Q: The target is the bacterial sulfur carrier protein ThiS: MKVIINGEPREVSARTVFALLEELGLPPGRIVVEQNAAIVRRDAYQDAPVREGDILELVRIVGGG

The starting antibody Fv, with heavy (HC) and light (LC) chains each numbered sequentially: VH: QVQLVQSGAEVKKPGSSVKVSCKASGGNFLRFIISWVRQAPGQGLEWMGWIFVVLDEANYAQKFQGRVIITADESSNTAYMELNSLKSEDTAVYYCAKIQTGRNKGLGYLTIYAMDIWGQGTMVTVSS VL: DIVLTQTPLSLPVSLGDQASISCRSSQSLVSRYSGAPLHWYLQKPGQSPKLLIYKASNRYSGVPDRFSGSGSGTDFTLKISRVEAEDLGVYFCSQNLDEDVVTFGAGTKLELK

The two are predicted to dock like this:
């Protein structure tokens, strides 16, 4: 299935936000997910579906260095 | 516009616990990072930790690891700091503060900066 | 942990004086993203700290232009071009190079002679 991740087209197999983070090797506790301009709550990652054409922003929290 | 209002002063005995609340108004609480900082009488500022509300993920200063619990309740727009096993040296004013963030679009980063909005402080006195 | 050393610890001034406060970091505070992760706060007597300068040189909203921040690497300076009575209090520098650790300088008390 085709999605947009941080502005780049990607082919992914994942069907949930949690599965997507696993497929990309990203830690769920450190990644904020916006799906189609809406924040996905951490407690919704396992149930939130990923669909063809989704626009996803996967954002890591970093310090100022 | 954004305001943080803390719970009132507390007097505690050694060995007990305290839970200070920090209620936010204005802005989008889900996107807030709430930091906790304390100041002993006549002393400087000491960072305790923070929570990113949307991730429900707290990070603690090493000195407080195992004694402090930082939480947030989105339904009440309130963050909490609980300090356990109180000692007299825990007598201090406890502040909550919102952290500034900046989005680095295209890099997938949310950078944190300074504490721009502070609560009024909560005096916690630990005495026998 | 990164240690921030402020000098002087006490700075007696007359109103209208220029004031200068130093913050020295035990490690270089270089940012890949934007401005050095070094910030300045003022705590007036009986009040919470208030943000003055963030990322070394950016004045926070509502902060008068008599306040300026400068520096890079390990050495940072806060300057007040003409001290006013409302500027009296304790100035703290702070760093957040790493997302998991925040430290503060010990403070500089700006007080009347």
């Amino acid at each position: 299935m085709k999605v947009i991740i941080n502005g780049e087209p990607r082919e992914v197999s994942a069907r949930t936000v949690f599965a997507l983070l696993e497929e990309l090797g990203l830690p769920p506790g450190r990644i904020v997910v916006e799906q189609n301009a809406a924040i996905v709550r951490r407690d919704a990652y396992q149930d939130a579906p990923v669909r063809e054409g989704d626009i996803l922003e996967l954002v890591r929290i970093v310090g100022g260095g | 516009q954004v305001q943080l209002v803390q719970s009132g002063a507390e007097v505690k005995k050694p060995g007990s616990s305290v839970k200070v609340s920090c209620k936010a108004s204005g802005g989008n609480f889900l996107r807030f990072i709430i930091s906790w900082v304390r100041q002993a009488p006549g002393q400087g500022l000491e960072w305790m930790g923070w929570i990113f509300v949307v991730l429900d993920e707290a990070n603690y200063a090493q000195k407080f690891q195992g004694r402090v619990i930082i939480t947030a309740d989105e339904s009440s727009n309130t963050a909490y700091m609980e300090l356990n096993s109180l000692k007299s040296e825990d007598t201090a004013v406890y502040y909550c503060a919102k952290i500034q963030t900046g989005r680095n679009k295209g890099l997938g980063y949310l950078t944190i900066y300074a504490m721009d909005i502070w609560g009024q402080g909560t005096m916690v006195t630990v005495s026998s | 942990d990164i240690v921030l050393t402020q000098t002087p610890l006490s700075l007696p001034v007359s109103l209208g004086d220029q004031a200068s406060i130093s913050c020295r970091s035990s490690q270089s505070l270089v940012s890949r993203y934007s401005g050095a992760p070094l910030h300045w706060y003022l705590q007036k007597p009986g009040q919470s700290p208030k943000l003055l300068i963030y990322k070394a040189s950016n004045r926070y909203s509502g902060v008068p232009d008599r306040f300026s921040g400068s520096g890079s690497g390990t050495d940072f300076t806060l300057k007040i071009s003409r001290v006013e009575a409302e500027d009296l209090g304790v100035y703290f520098c702070s760093q957040n190079l790493d997302e998991d650790v925040v430290t503060f300088g010990a403070g500089t008390k700006l007080e009347l002679k």

A: All structures and binding effects here are predicted by computation, not measured.

Q: Should I prioritize HC Ile112Asp?

A: No, predicted binding falls. HC Ile112, in CDR-H3, forms a backbone hydrogen bond with target Val62. With Asp, no reliable bound structure emerges. Asp has the same backbone, so the likely problem is a charge beside the nonpolar target Ile61 and Val62.

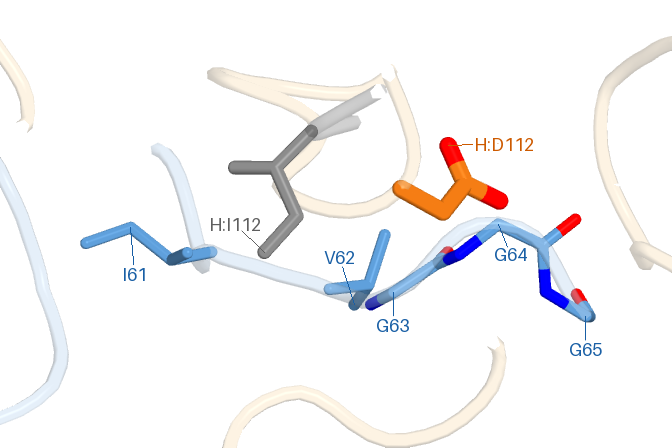
HC Ile112Asp is overlaid on the earlier pose near target Ile61 to Gly65, with the old side chain gray, the new one orange and the target blue. The close-ups each come from a single predicted structure, whose polar contacts are dashed; only those that persist from model to model count as bonds in the text.

Q: Does HC Leu55Pro + HC Arg103Ser make the antibody bind better?

A: No, it is predicted to bind far worse. HC Leu55, in CDR-H2, rests against target Arg30 and Val32, and its backbone hydrogen-bonds to target Arg42. HC Arg103, in CDR-H3, forms a salt bridge with target Glu34. The mutant's placement is uncertain. Proline may distort its loop and serine lacks the charge, but their effects cannot be separated.

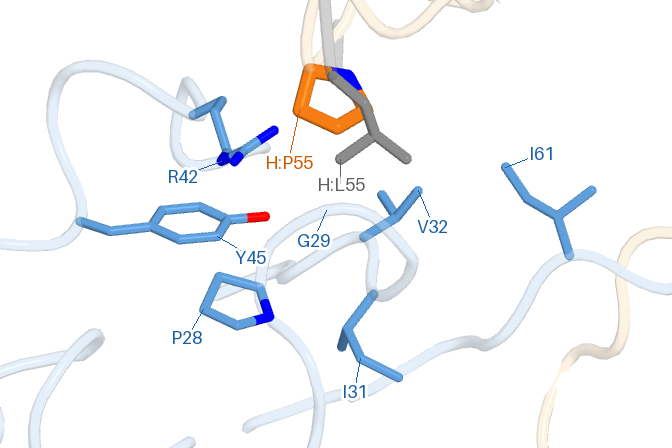
HC Leu55Pro is overlaid on the earlier pose near target Ile31, Val32 and Arg42.

Q: HC Glu57Asp + LC Arg32Asp: keep or toss?

A: Toss; modelled binding worsens. HC Glu57, in CDR-H2, pairs with target Arg42, whereas the shorter Asp loses that salt bridge and only grazes target Gly29. In CDR-L1, LC Asp32 sits closer against target Gly65 than Arg did, and HC Trp50 gains contact with target Ile61. Those gains apparently do not compensate.

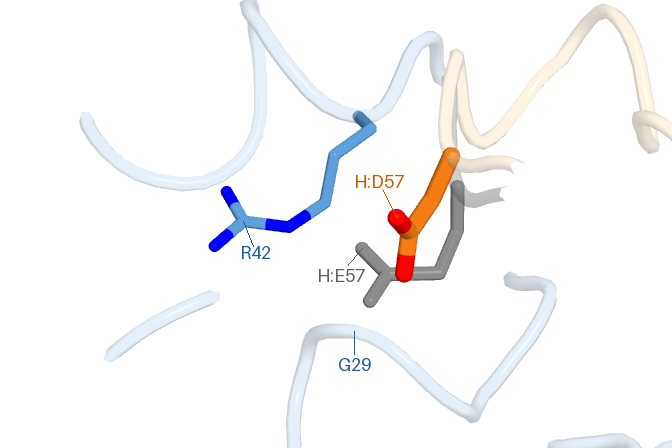
HC Glu57Asp is shown with target Gly29 and Arg42.

Q: Would HC Arg31Trp count as affinity maturation?

A: Yes, predicted affinity rises greatly, and this mutant becomes the current lead. HC Arg31, in CDR-H1, forms a salt bridge with target Glu34 and touches target Ile39. Trp gives up the bridge but covers both target Val32 and Ile39, while HC Ile33, Trp50 and Ile112 all come into contact with target Ile61. A broad ring seems to suit this nonpolar patch and help its neighbors settle.

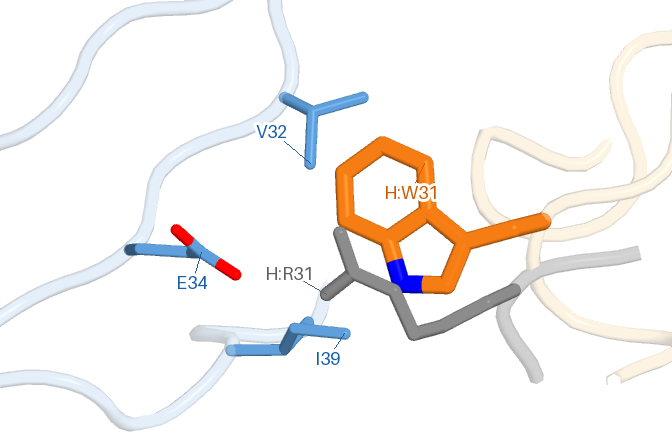
HC Arg31Trp is shown with target Val32, Glu34 and Ile39.

Q: After HC Leu110Glu + LC Glu99Gln, does binding go down?

A: Yes, the prediction drops sharply. In CDR-H3, HC Glu110 keeps the backbone hydrogen bonds to target Arg60 and Val62 but loses Leu's contact with target Ile61. In CDR-L3, LC Glu99 pairs with target Arg30, touches target Ile61 and Val62, and hydrogen-bonds to the target Gly63 backbone; Gln merely brushes them. HC Trp50, Phe52 and Val54 also lose nonpolar contacts. Either the added charge or the removed one could be responsible.

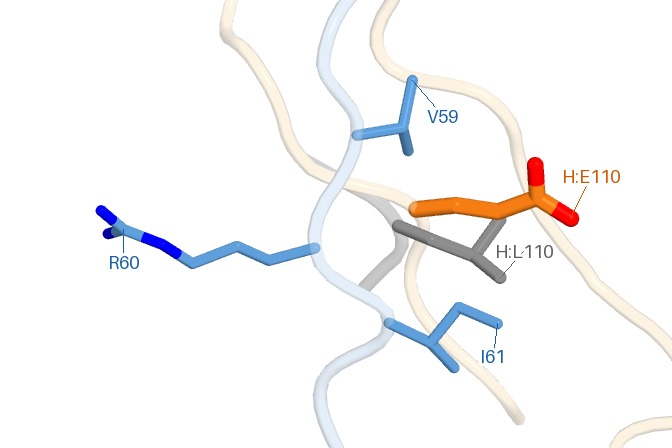
HC Leu110Glu is shown with target Val59, Arg60 and Ile61.

Q: Is HC Phe52Asp + LC Leu97Asp worth prioritizing?

A: No, expected binding falls steeply. HC Phe52, in CDR-H2, lies against target Val32 and Ile61. LC Leu97, in CDR-L3, holds the target's tail through backbone hydrogen bonds to Gly64 and Gly65. The mutant has no dependable pose. Plausibly, one Asp is poorly solvated on the nonpolar patch and the other repels the target's terminal carboxylate.

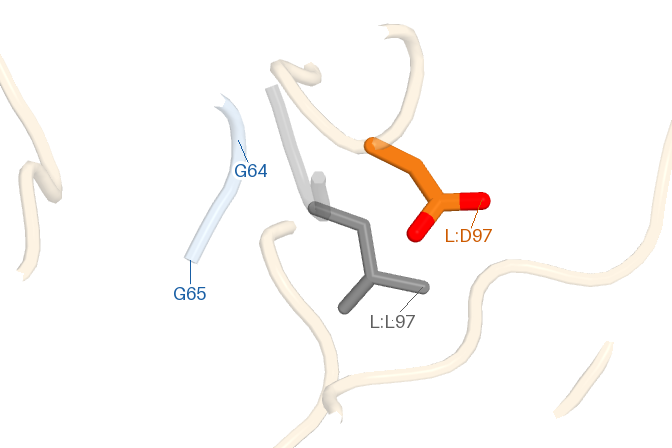
LC Leu97Asp is shown with target Gly64 and Gly65.

Q: Does HC Gly108Leu improve binding?

A: No, modelled binding is much worse, and this single mutation is the cause. The CDR-H3 backbone here still hydrogen-bonds to target Arg60, but Leu adds no contact. Elsewhere, LC Arg32 loses its backbone bond to target Gly64, and LC Glu99 loses contact with target Ile61. The loop may need glycine's small size or flexibility, though the contacts alone do not explain so large a drop.

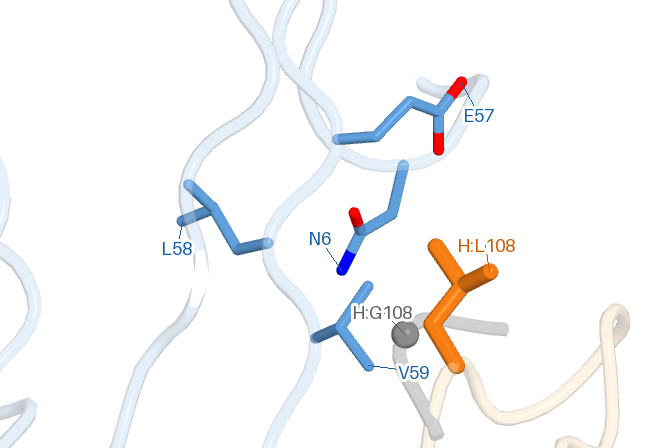
HC Gly108Leu is shown with target Asn6, Glu57, Leu58 and Val59.

Q: Keep or toss HC Phe52Val + HC Leu110Ser?

A: Toss; predicted binding worsens greatly. HC Val52 makes no stable contact where Phe reached target Val32 and Ile61. HC Ser110 retains its backbone bonds but no longer touches target Ile61, and HC Ile33 and Ile112 lose that residue too. HC Val54 and Leu55 gain contacts with target Arg42, yet shrinking both side chains probably leaves the nonpolar center underfilled.

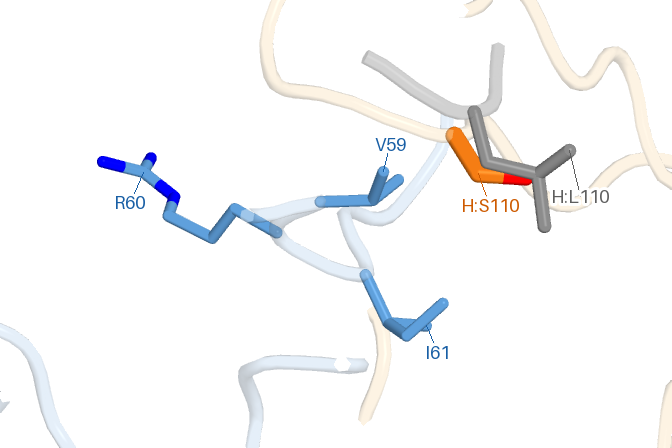
HC Leu110Ser is shown with target Val59, Arg60 and Ile61.

Q: Is HC Thr111Ala an affinity-maturing change?

A: No, computed affinity stays about flat, so the current lead is unchanged. HC Thr111, in CDR-H3, leans on target Val62, which Ala hardly reaches. That side-chain contact seems to contribute little.

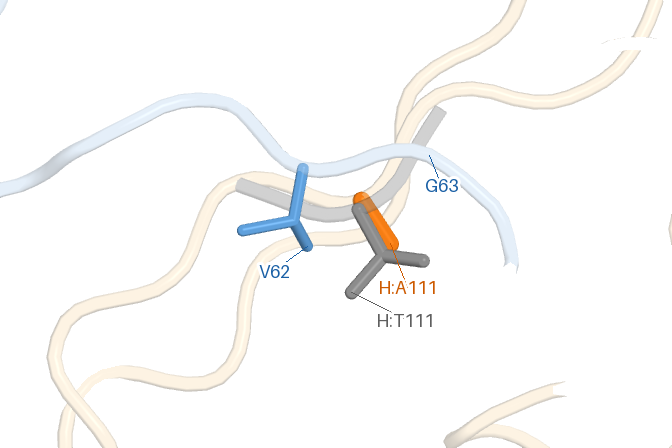
HC Thr111Ala is shown with target Val62 and Gly63.

Q: Does binding drop with HC Gly106Arg + HC Gly108Phe?

A: Yes, it is predicted to drop. In CDR-H3, HC Gly106 has a backbone hydrogen bond to target Glu57, whereas Arg just skims target Glu8. HC Phe108 keeps the bond to target Arg60 and reaches target Ile5, Asn6 and Leu26. Other contacts form, including a salt bridge from HC Arg103 to target Glu57, but HC Ile33 and Trp50 lose target Ile61. New contacts at the edge may come at the center's expense.

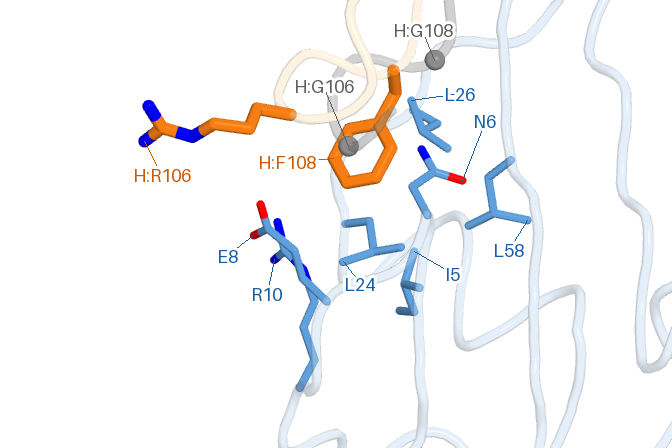
HC Gly106Arg + HC Gly108Phe is shown near target Ile5, Asn6, Glu8 and Leu26, with the old binder overlaid on the new pose.

Q: Should HC Tyr109Glu + HC Thr111Arg be a priority?

A: Yes, predicted binding rises, and both mutations join HC Arg31Trp in the current lead. HC Tyr109, in CDR-H3, rests on target Arg60 and Val62; Glu keeps the Val62 contact and forms a salt bridge with Arg60. HC Arg111 still touches target Val62 and adds hydrogen bonds to the backbone of target Gly63 and Gly64. LC Arg32 shifts its backbone bond from target Gly64 to Gly65. Both new side chains find complementary partners, so either may supply the gain.

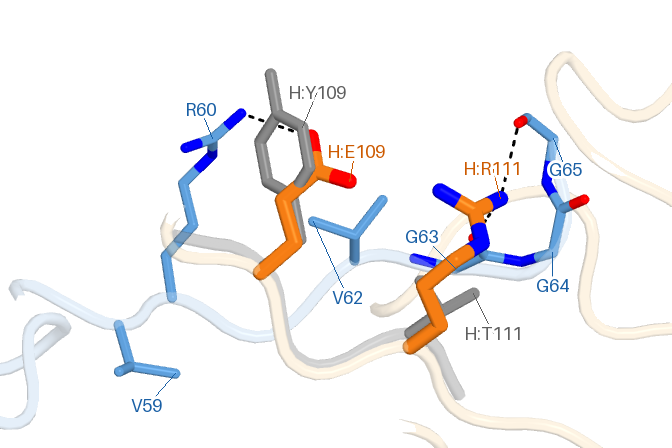
HC Tyr109Glu + HC Thr111Arg is shown with target Arg60 and Val62 to Gly65.

Q: Does HC Gly108Asp + HC Leu110Met give better binding?

A: No, the model has it binding far worse. HC Asp108 keeps the backbone bond to target Arg60 but loses glycine's bond to target Glu57, whose charge may repel it. HC Met110 preserves Leu's contacts, yet HC Ile33 and Trp50 lose target Ile61, and HC Val54 loses target Ile39. Met cannot be cleared, but Leu, Phe and Asp at HC 108 all appear in weaker mutants, suggesting that glycine matters.

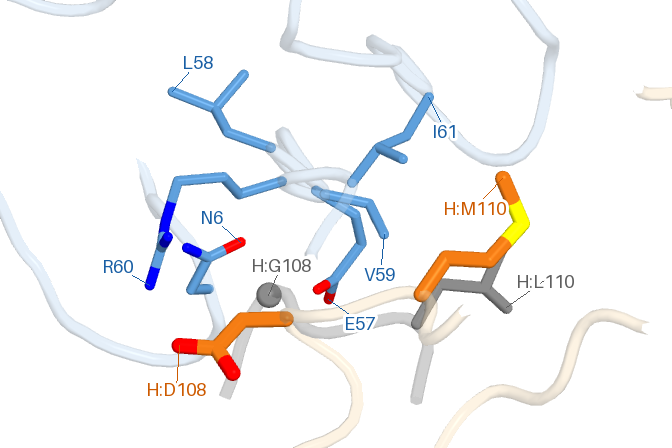
HC Gly108Asp + HC Leu110Met is shown with target Asn6 and Glu57 to Ile61.

Q: HC Leu55Gln + HC Leu110Ile: keep or toss?

A: Toss; expected binding worsens. HC Leu55 nestles against target Arg30, Ile31 and Val32. Gln keeps Val32 and hydrogen-bonds to the backbone of target Gly29 and Ile31, but the bond to target Arg42 disappears. HC Ile110 retains Leu's contacts and adds target Val59, while LC Glu99 loses target Ile61. The new hydrogen bonds may not repay the lost packing, or the branched Ile may fit less well.

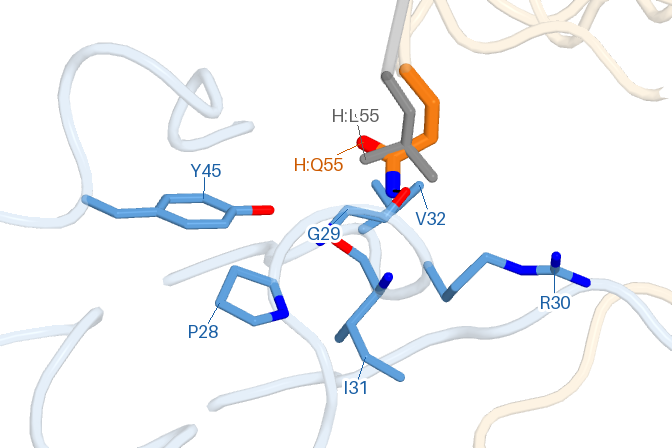
HC Leu55Gln is shown with target Pro28 to Val32 and Tyr45.

Q: Would HC Gly106Thr + LC Val30Tyr mature affinity?

A: No, predicted affinity is roughly level, and neither mutation is kept. HC Thr106 loses glycine's bond to target Glu57 and only brushes target Asn6. LC Tyr30, in CDR-L1, stays at the fringe of the target's tail, as Val did. LC Arg32 and Leu97 each lose a contact with target Gly65. These peripheral contacts appear dispensable.

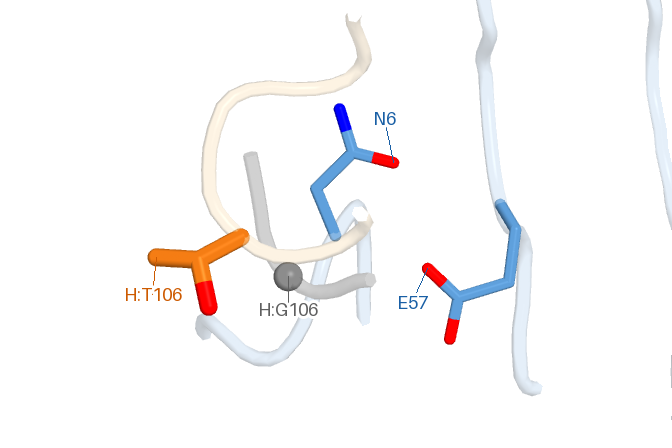
HC Gly106Thr is shown with target Asn6 and Glu57.

Q: After HC Trp31Leu + LC Asp100Met, is binding weaker?

A: Yes, computed binding goes down. HC Trp31 spans target Val32, Glu34 and Ile39, while Leu reaches only Ile39. In CDR-L3, LC Met100 loses Asp's salt bridge with target Arg30. HC Ile33 and Val54 also lose nonpolar contacts. This fits a need for a broad ring at HC 31, though the missing bridge may contribute.

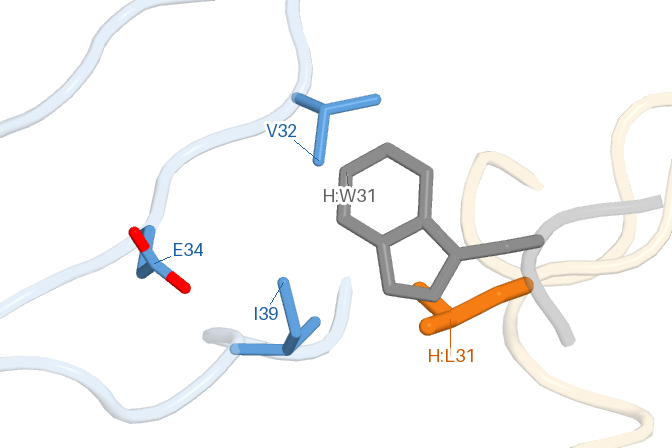
HC Trp31Leu is shown with target Val32, Glu34 and Ile39.

Q: Should I prioritize HC Phe52His + LC Ser31Lys?

A: No, predicted binding falls a long way. HC His52 keeps Phe's contact with target Ile61 but loses target Val32. In CDR-L1, LC Lys31 loses serine's hydrogen bond to the target Gly64 backbone. HC Trp50 and LC Glu99 slip off target Ile61 as well. Asp, Val and His at HC 52 all point to a need for a large nonpolar ring, although each comes with a second mutation.

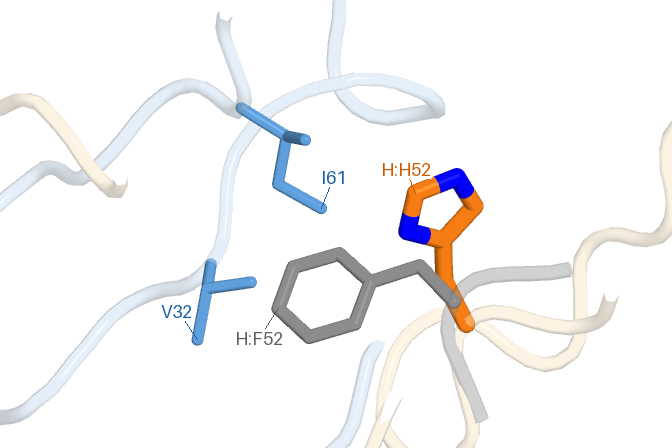
HC Phe52His is shown with target Val32 and Ile61.

Q: Does HC Val54Ile + HC Glu57Leu make it bind better?

A: Yes, predicted binding goes up, and this mutant becomes the current lead. In CDR-H2, HC Ile54 keeps Val's contacts with target Val32 and Ile39 and adds a backbone hydrogen bond to target Arg41. HC Leu57 trades the salt bridge with target Arg42 for packing against target Arg30. HC Leu55 now rests on target Arg42, and HC Arg103 pairs with target Glu57, while LC Glu99 loses its bridge to target Arg30. Better packing may outweigh the lost bridges: Asp at HC 57 also loses Arg42, but offers little in return.

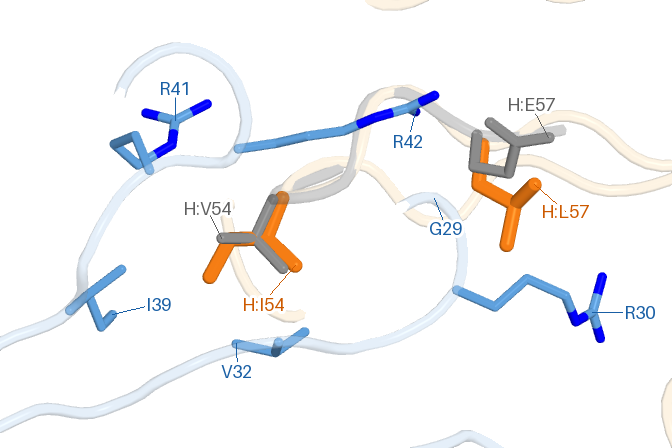
HC Val54Ile + HC Glu57Leu is shown with target Arg30, Val32, Ile39, Arg41 and Arg42.

Q: Which design is best overall?

A: That mutant, which carries HC Arg31Trp + HC Val54Ile + HC Glu57Leu + HC Tyr109Glu + HC Thr111Arg and the original LC. It is predicted to bind far better than the starting antibody, with a confidently modelled interface. Its sequence is: VH: QVQLVQSGAEVKKPGSSVKVSCKASGGNFLWFIISWVRQAPGQGLEWMGWIFVILDLANYAQKFQGRVIITADESSNTAYMELNSLKSEDTAVYYCAKIQTGRNKGLGELRIYAMDIWGQGTMVTVSS VL: DIVLTQTPLSLPVSLGDQASISCRSSQSLVSRYSGAPLHWYLQKPGQSPKLLIYKASNRYSGVPDRFSGSGSGTDFTLKISRVEAEDLGVYFCSQNLDEDVVTFGAGTKLELK

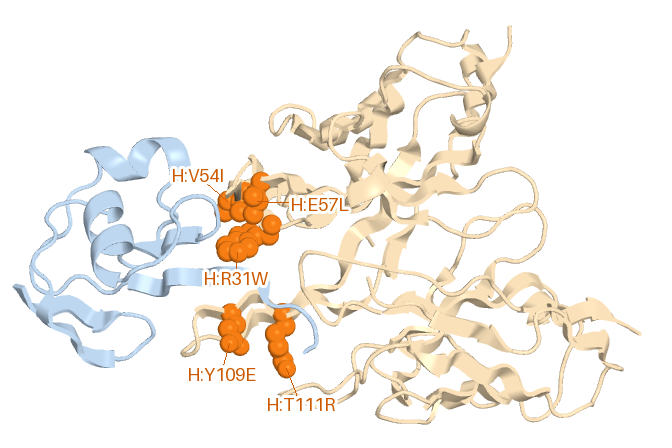
The whole final complex has the target in pale blue, the binder in pale orange and the side chains that differ from the start as orange spheres.

Q: What does this target want from a binder?

A: The predictions favor, above all, nonpolar coverage of target Val32, Ile39 and Ile61. That means large rings at HC 31, 50 and 52, and aliphatic side chains at HC 33, 54, 55, 110 and 112, with Leu at HC 57 against target Arg30. HC Trp31 is the only gain traced to a single mutation.

They also favor backbone pairing of HC Gly108, Leu110 and Ile112 with target Arg60 and Val62, while LC Ser31, Asn96, Leu97 and Glu99 hold the glycine tail. Charges suit the rim: HC Glu109 meets target Arg60, HC Arg103 meets target Glu34 and Glu57, framework HC Glu74 meets target Arg41, and LC Asp100 meets target Arg30. HC 111 looks tolerant, and Arg's hydrogen bonds there do not persist in the final model.

The predictions argue against replacing HC Gly108, shrinking the central side chains or placing acids beside target Ile61. Extra contacts at the edge do not appear to make up for loosening that center.